Q: The target is the CRISPR-associated endoribonuclease Cas2 from Brooklawnia sp., possibly a single domain of it: MTLIAAYDVRDDDRRAHLAAMLQSLGDRIQKSVFVLMVDSDSFSELRLRARQIIDTDTDSLLFFRQCATCWESHVPLGQGHVPDEVTHWAVF

The starting design is a 91-residue minibinder: GVRIELSLERRGNNIEVYEIIKEGDRSEKYQLMKMDLKTISIEKFEREMNFYLNLYRRKYKSKGKEEEFKEIEKNYKREVRRIKRLIRRLQ

Folding the sequences together gives this model.
Amino acid sequence: MTLIAAYDVRDDDRRAHLAAMLQSLGDRIQKSVFVLMVDSDSFSELRLRARQIIDTDTDSLLFFRQCATCWESHVPLGQGHVPDEVTHWAVF
Amino acid sequence: GVRIELSLERRGNNIEVYEIIKEGDRSEKYQLMKMDLKTISIEKFEREMNFYLNLYRRKYKSKGKEEEFKEIEKNYKREVRRIKRLIRRLQ
């Protein structure tokens, strides 16, 4: 499954740990946004570990599930990049 | 290709383990874990490093790039052994 993970974590230590986990499992597409291509077991493990990292009173972490064809239709503007192997997108 | 290096840094009463992810001219640094010097544990270090390695394995498998991961895994394990020796000297 394809997921977009977006977070708002103000503490530097918690933010670093969350980013390290998301970078290990997926690819950064913006400063606080990652794309993940994972199975349900990996996603369950990710969510469990993320709860241990974040402060649920002050931090925000959201996951948005994308269908594969929907993700393939993304349109980058500016400096945005996506992993090369996920696209055969045309110039706009 | 991608290469993952590890470093150990001491900050007062804590030690911090970082990964440095290199690809061409780009590099990114991430803090993987932080341990109190009083409670340093080789077992905890190994467990945490294996957690991250397994995440990387799943990432490359999902991209159909398991062959590329073999070299990354070899280098990562070498770096883990190096940092483990440094941690032992602190005990």

Where does it sit?

A: Its second and third strands and first helix meet a largely helical site. The target offers a nonpolar patch around A20, M21 and L25, polar Q23 and S24, and charged residues including D13, D27 and R49. All structures here are computed, and every outcome is inferred from them rather than measured.

Q: Each trial is compared with the baseline, the best design so far. What does E19K, in the binder's second strand, do?

A: It is predicted to weaken binding. E19 only grazes target A20 and S24, and the lysine variant cannot be placed reliably, so the contacts leave the loss unexplained.

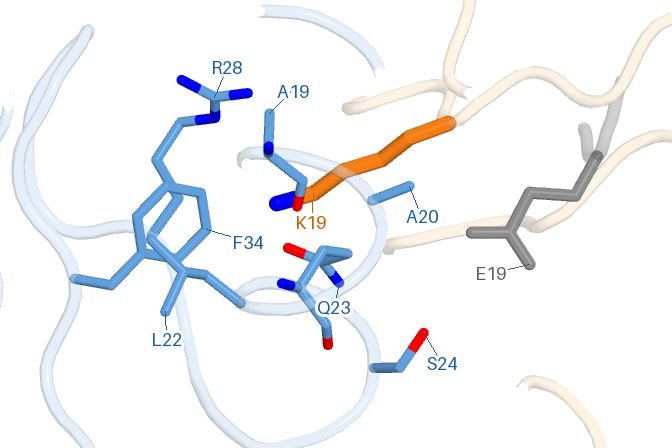
E19K is overlaid on the earlier pose near target A20, Q23 and S24, with the old side chain gray, the new one orange and target residues blue. Each close-up shows one of several predicted models, with close polar atoms joined by dashes; the text counts only contacts that most of the models share.

Q: What about E19I with S62W, in the first helix?

A: The pair is expected to reduce affinity sharply. Binder S62 hydrogen-bonds to the backbone of target M37. Tryptophan may be too bulky there, but with an uncertain pose and both positions changed, that is conjecture.

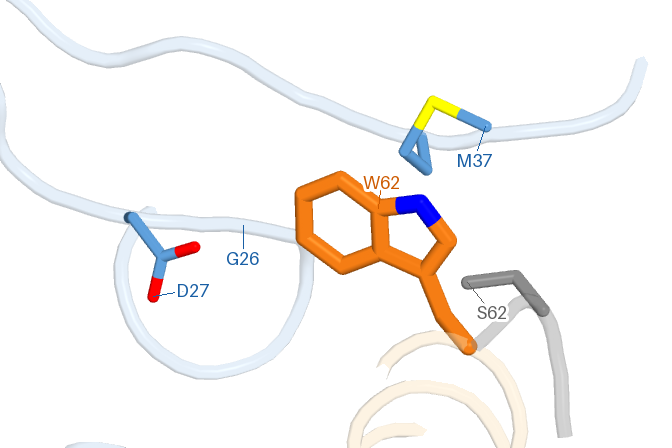
S62W is shown with target G26, D27 and M37.

Q: And L32I in the third strand, with R58Q in the first helix?

A: This trial is predicted to be very damaging. In the baseline, L32 brushes target H17 and A20, while R58 lies against target S42 and hydrogen-bonds to it. No dependable complex emerges to show which change matters.

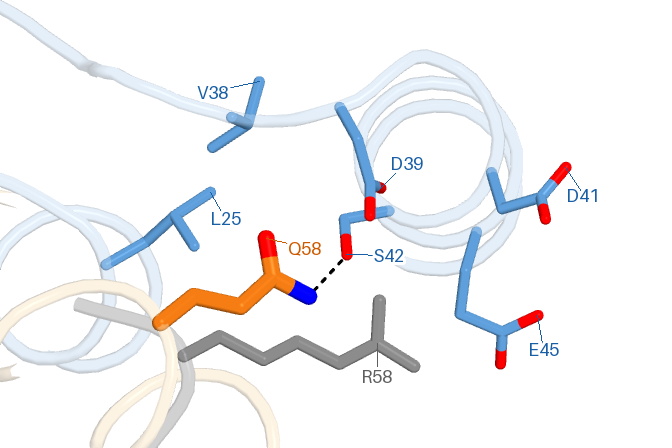
R58Q appears near target D39, S42 and E45.

Q: How does L32N fare alone?

A: It is predicted to weaken binding greatly, leaving the binder's placement uncertain. Since L32 hardly reaches the target, its nonpolar side chain may instead support the binder's own fold, a job that suits polar asparagine poorly.

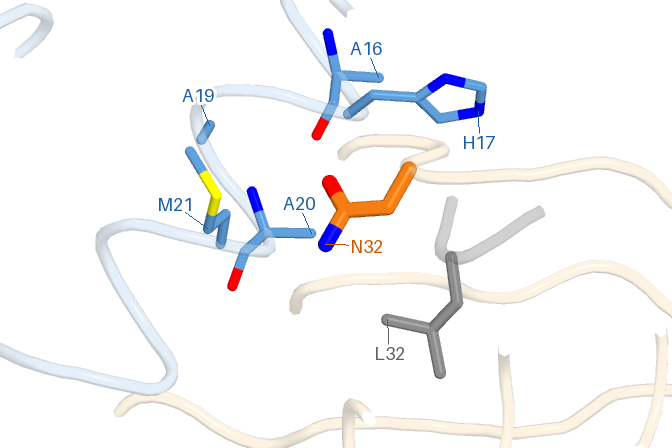
L32N is laid onto the earlier pose beside target H17 and A20.

Q: What happens with Y56T and S62M, both in the first helix?

A: Together they are predicted to be highly advantageous, and both enter the baseline. T56 keeps the backbone hydrogen bond to target S24 but gives up tyrosine's packing there. M62 trades serine's hydrogen bond for packing against target M37 and V38, a surface that plausibly suits a flexible nonpolar chain. Elsewhere, binder Y30 gains a hydrogen bond to target Q23, binder Q31 meets target A16, and binder Y52 leaves target M21. Neither change can take sole credit.

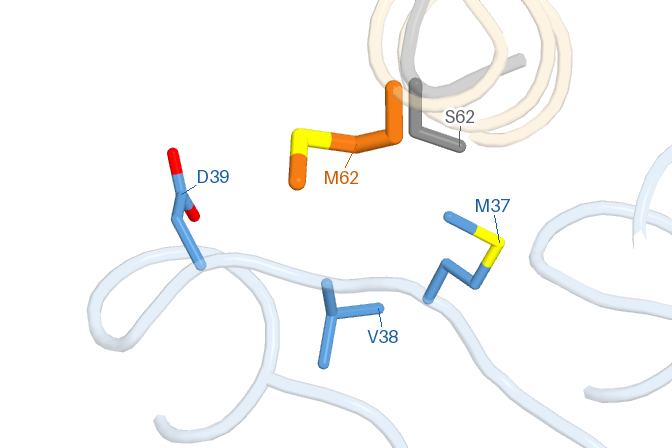
S62M is shown with target M37, V38 and D39.

Q: What about K59R and K63R in the same helix?

A: They are expected to reduce affinity severely. Both lysines form salt bridges with target D27. K59 also rests on target L25 and G26 and hydrogen-bonds to the backbone of Q23 and G26. Arginine preserves the charge, so its broader tip may be the trouble, though the variant has no trustworthy pose.

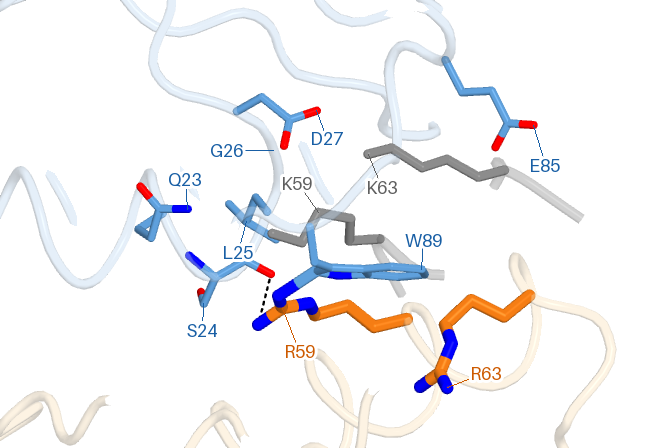
K59R and K63R appear with target Q23, G26, D27 and E85.

Q: And K34V, in the third strand?

A: That is predicted to be damaging. Binder K34 forms a salt bridge with target D13, whereas short, uncharged valine makes no lasting contact. Losing the charge pair is the likely cost.

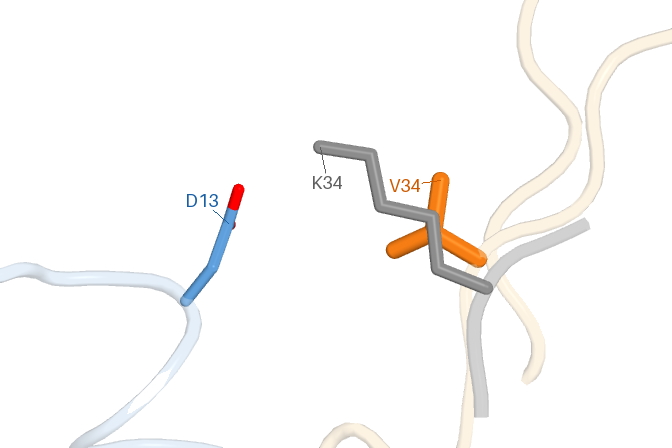
K34V is shown with target D13.

Q: What does K34N do alongside F51Y in the first helix?

A: The combination is predicted to weaken binding. N34 only skims target D13, while Y51 covers target M21 and R49 as phenylalanine does, and binder K59 adds contact with target S24. The missing salt bridge fits the previous trial, but a cost from the added hydroxyl cannot be excluded.

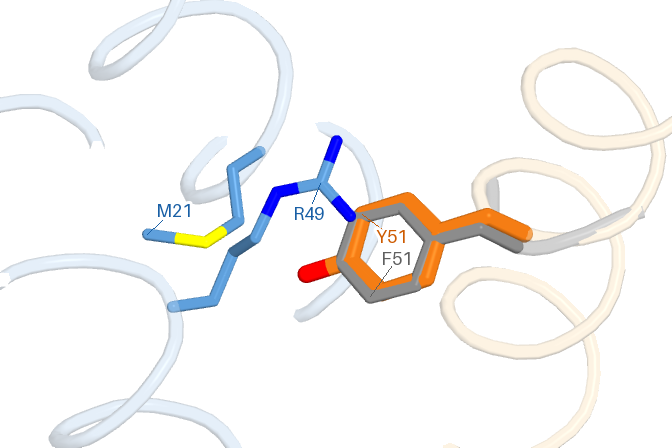
F51Y appears beside target M21 and R49.

Q: How about Y30K, in the third strand, with F51V?

A: A large drop in affinity is expected. Binder Y30 spreads over target A19, A20, Q23 and R28, hydrogen-bonding to the latter pair, and F51 lies on target M21 and R49. Removing both rings probably strips away much of the packing, and the variant finds no convincing position.

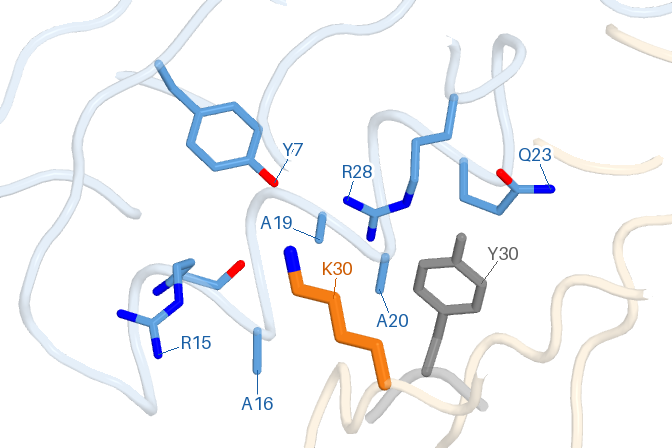
Y30K is overlaid on the earlier pose near target A19, A20, Q23 and R28.

Q: And E19N with E48S, in the first helix?

A: These are predicted to be strongly damaging. Binder E19 merely brushes target S24, but E48 forms a salt bridge with target R49 that serine cannot supply. That may contribute, although the new pose is unresolved and neither change is isolated.

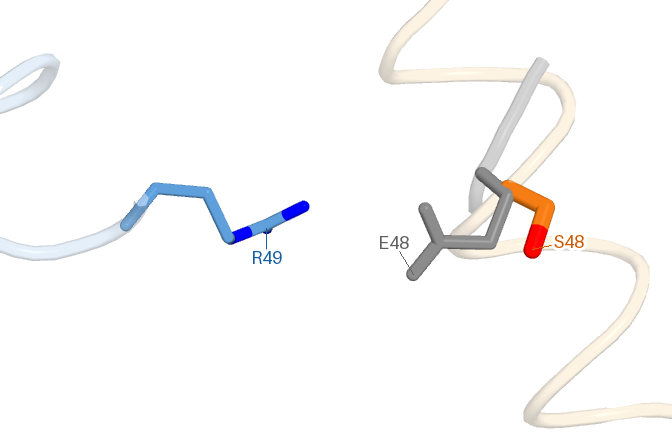
E48S is laid onto the earlier pose beside target R49.

Q: What follows from T56L with K65R, in a binder loop?

A: Weaker binding is predicted. L56 touches target S24 but lacks the backbone hydrogen bond seen with threonine. K65 packs against target E85 and forms a salt bridge with it, whereas R65 holds no stable contact. Either loss could be responsible.

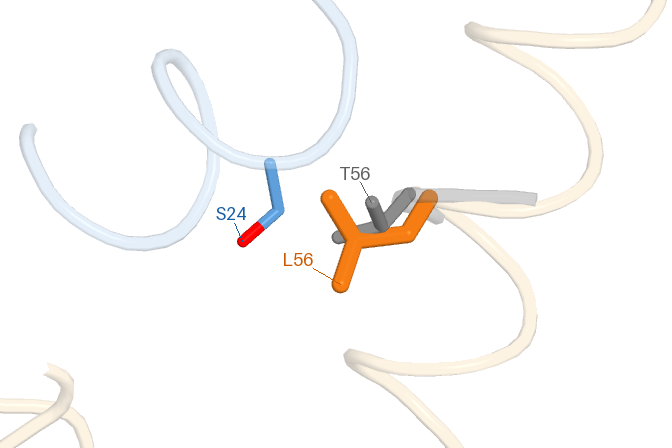
T56L is shown with target S24.

Q: What about Q31R, in the third strand?

A: It is expected to enhance affinity, and it joins the baseline. R31 keeps glutamine's contact with target A16 and adds packing and a salt bridge with target D13. A long, positive side chain appears well matched to this acidic spot.

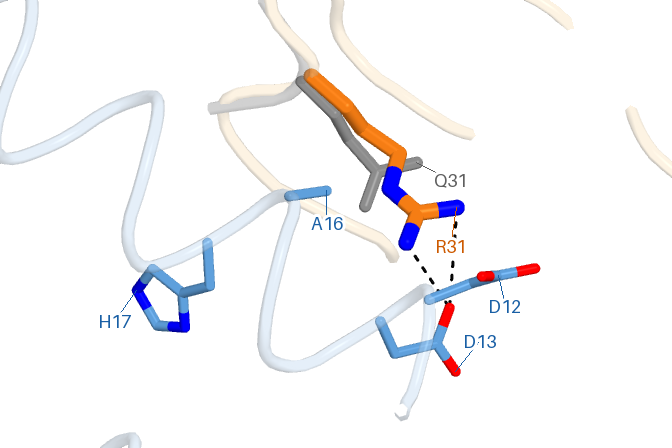
Q31R appears with target D12, D13, A16 and H17.

Q: And E28K with R31H, along that strand?

A: This pair is predicted to weaken binding substantially. H31 still meets target A16 but loses D13, probably because histidine is shorter and mostly neutral. K28 loses glutamate's faint touch on target Q23. Binder Y30 also parts from target R28, and new contacts from binder Y52 to target H17 and M21 apparently do not compensate.

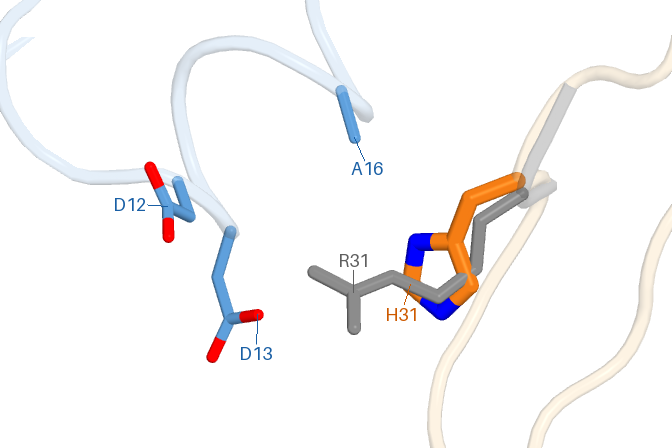
R31H is shown with target D12, D13 and A16.

Q: How does E19K fare with L55F, in the first helix?

A: The pair is predicted to strengthen binding, and both changes carry forward. F55 retains leucine's contacts with target M21, S24 and L25 and extends to E45 and L46, suggesting that the ring fills the space better. K19 hydrogen-bonds to target Q23 and S24, where the baseline's glutamate has no steady partner, while binder Y30 loses its hydrogen bond to Q23. E19K alone is unfavorable in the starting design, so either F55 drives the gain or lysine benefits from its altered surroundings.

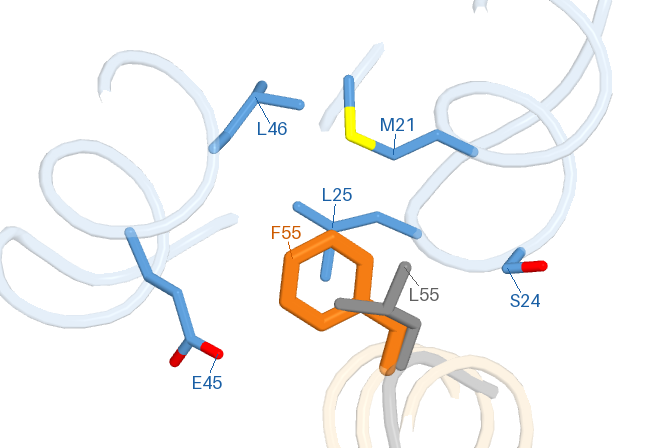
L55F appears among target M21, S24, L25, E45 and L46.

Q: What about Y30D with K63I?

A: They are expected to reduce affinity steeply. Aspartate removes the ring that covers target A19 and A20, and isoleucine cannot keep the salt bridge to target D27. Both are plausible costs, but the modelled complex is too uncertain to say more.

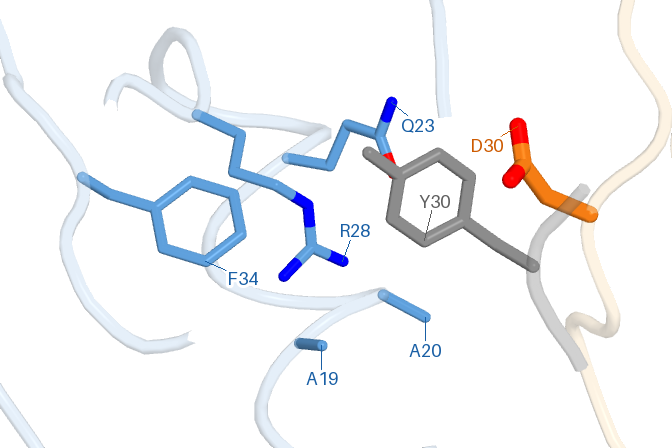
Y30D is shown with target A19, A20, Q23 and R28.

Q: And F51Q with M62K?

A: That trial is predicted to be severely damaging. Binder F51 rests on target M21 and R49, and M62 on target M37 and V38. Polar or charged replacements probably suit that packing poorly, though no reliable pose shows where they go.

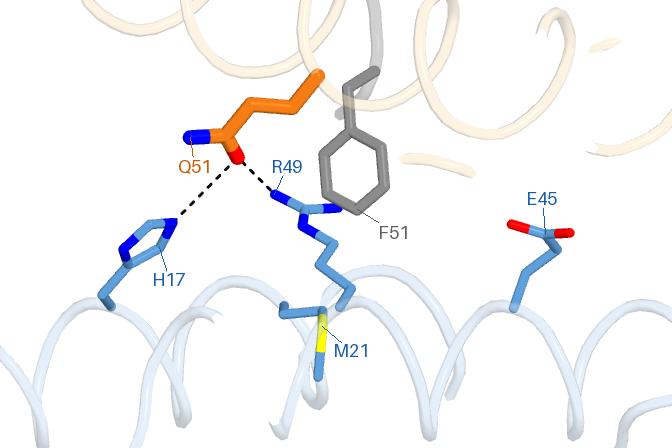
F51Q appears near target H17, M21, E45 and R49.

Q: What does Y30Q do by itself?

A: Much weaker binding is predicted. Of tyrosine's partners on the target, Q30 keeps only A20. Binder K19 loses its hydrogen bonds, and binder I21 leaves target Q23. Contacts appear elsewhere, including binder R26 with target W89 and binder E48 with target H17, but do not rescue it. The ring seems to hold this part of the sheet against the target.

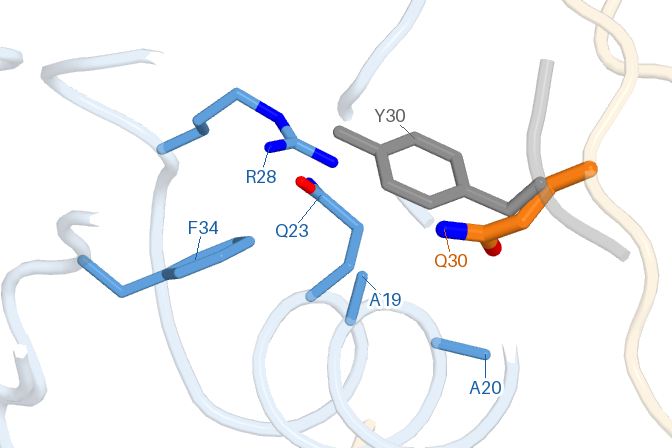
Y30Q is shown with target A19, A20, Q23 and R28.

Q: How about K19P?

A: It is expected to reduce affinity greatly. The hydrogen bonds to target Q23 and S24 vanish, binder Y30 loses target R28, and binder Y52 loses target A20, although binder L32 gains a backbone hydrogen bond to target H17. Proline lacks a backbone NH and may distort the strand, so this does not reveal the value of lysine alone.

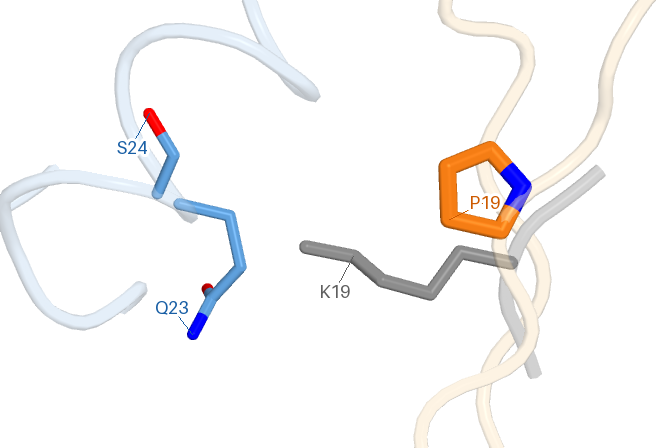
K19P appears beside target Q23 and S24.

Q: And K63P?

A: This change is predicted to be damaging. The salt bridge to target D27 gives way to a glancing contact with target F92. Binder M62 slips off target V38, while binder R26 gains a hydrogen bond to target H81. Besides removing a charge, proline may disturb the end of the helix.

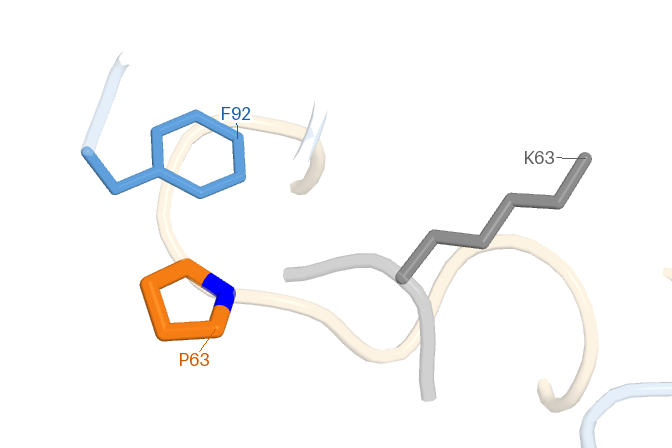
K63P is shown near target F92, with the old binder laid onto the new pose.

Q: Which design comes out best overall?

A: The one carrying E19K, Q31R, L55F, Y56T and S62M. Its interface is modelled with confidence, and it is predicted to bind far better than the start.

Its sequence is: GVRIELSLERRGNNIEVYKIIKEGDRSEKYRLMKMDLKTISIEKFEREMNFYLNFTRRKYKMKGKEEEFKEIEKNYKREVRRIKRLIRRLQ

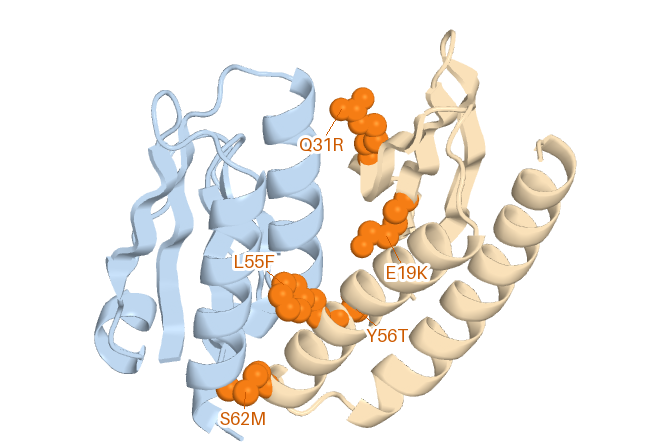
The whole final complex shows the target in pale blue and the binder in pale orange, with side chains that differ from the start as orange spheres.

Q: So what does this target want from a binder?

A: The predictions favor aromatic and nonpolar packing bordered by complementary charges. On the binder, that means tyrosine at 30 over target A19, A20, Q23 and R28, phenylalanines at 51 and 55 around target M21, and methionine at 62 against target M37 and V38. Binder T56 and K19 add hydrogen bonds around target S24. The case for Y30 is the most direct, since support for the others comes mostly from paired changes.

Around this core, they favor binder R31 and K34 facing target D13, lysines at 59 and 63 facing target D27, and, less certainly, binder K65 and E48 facing target E85 and R49 respectively. They disfavor breaking those charge pairs, putting proline at binder 19 or 63, exchanging K59 and K63 together for arginine, and replacing the interface rings or even the lightly touching L32 with polar side chains.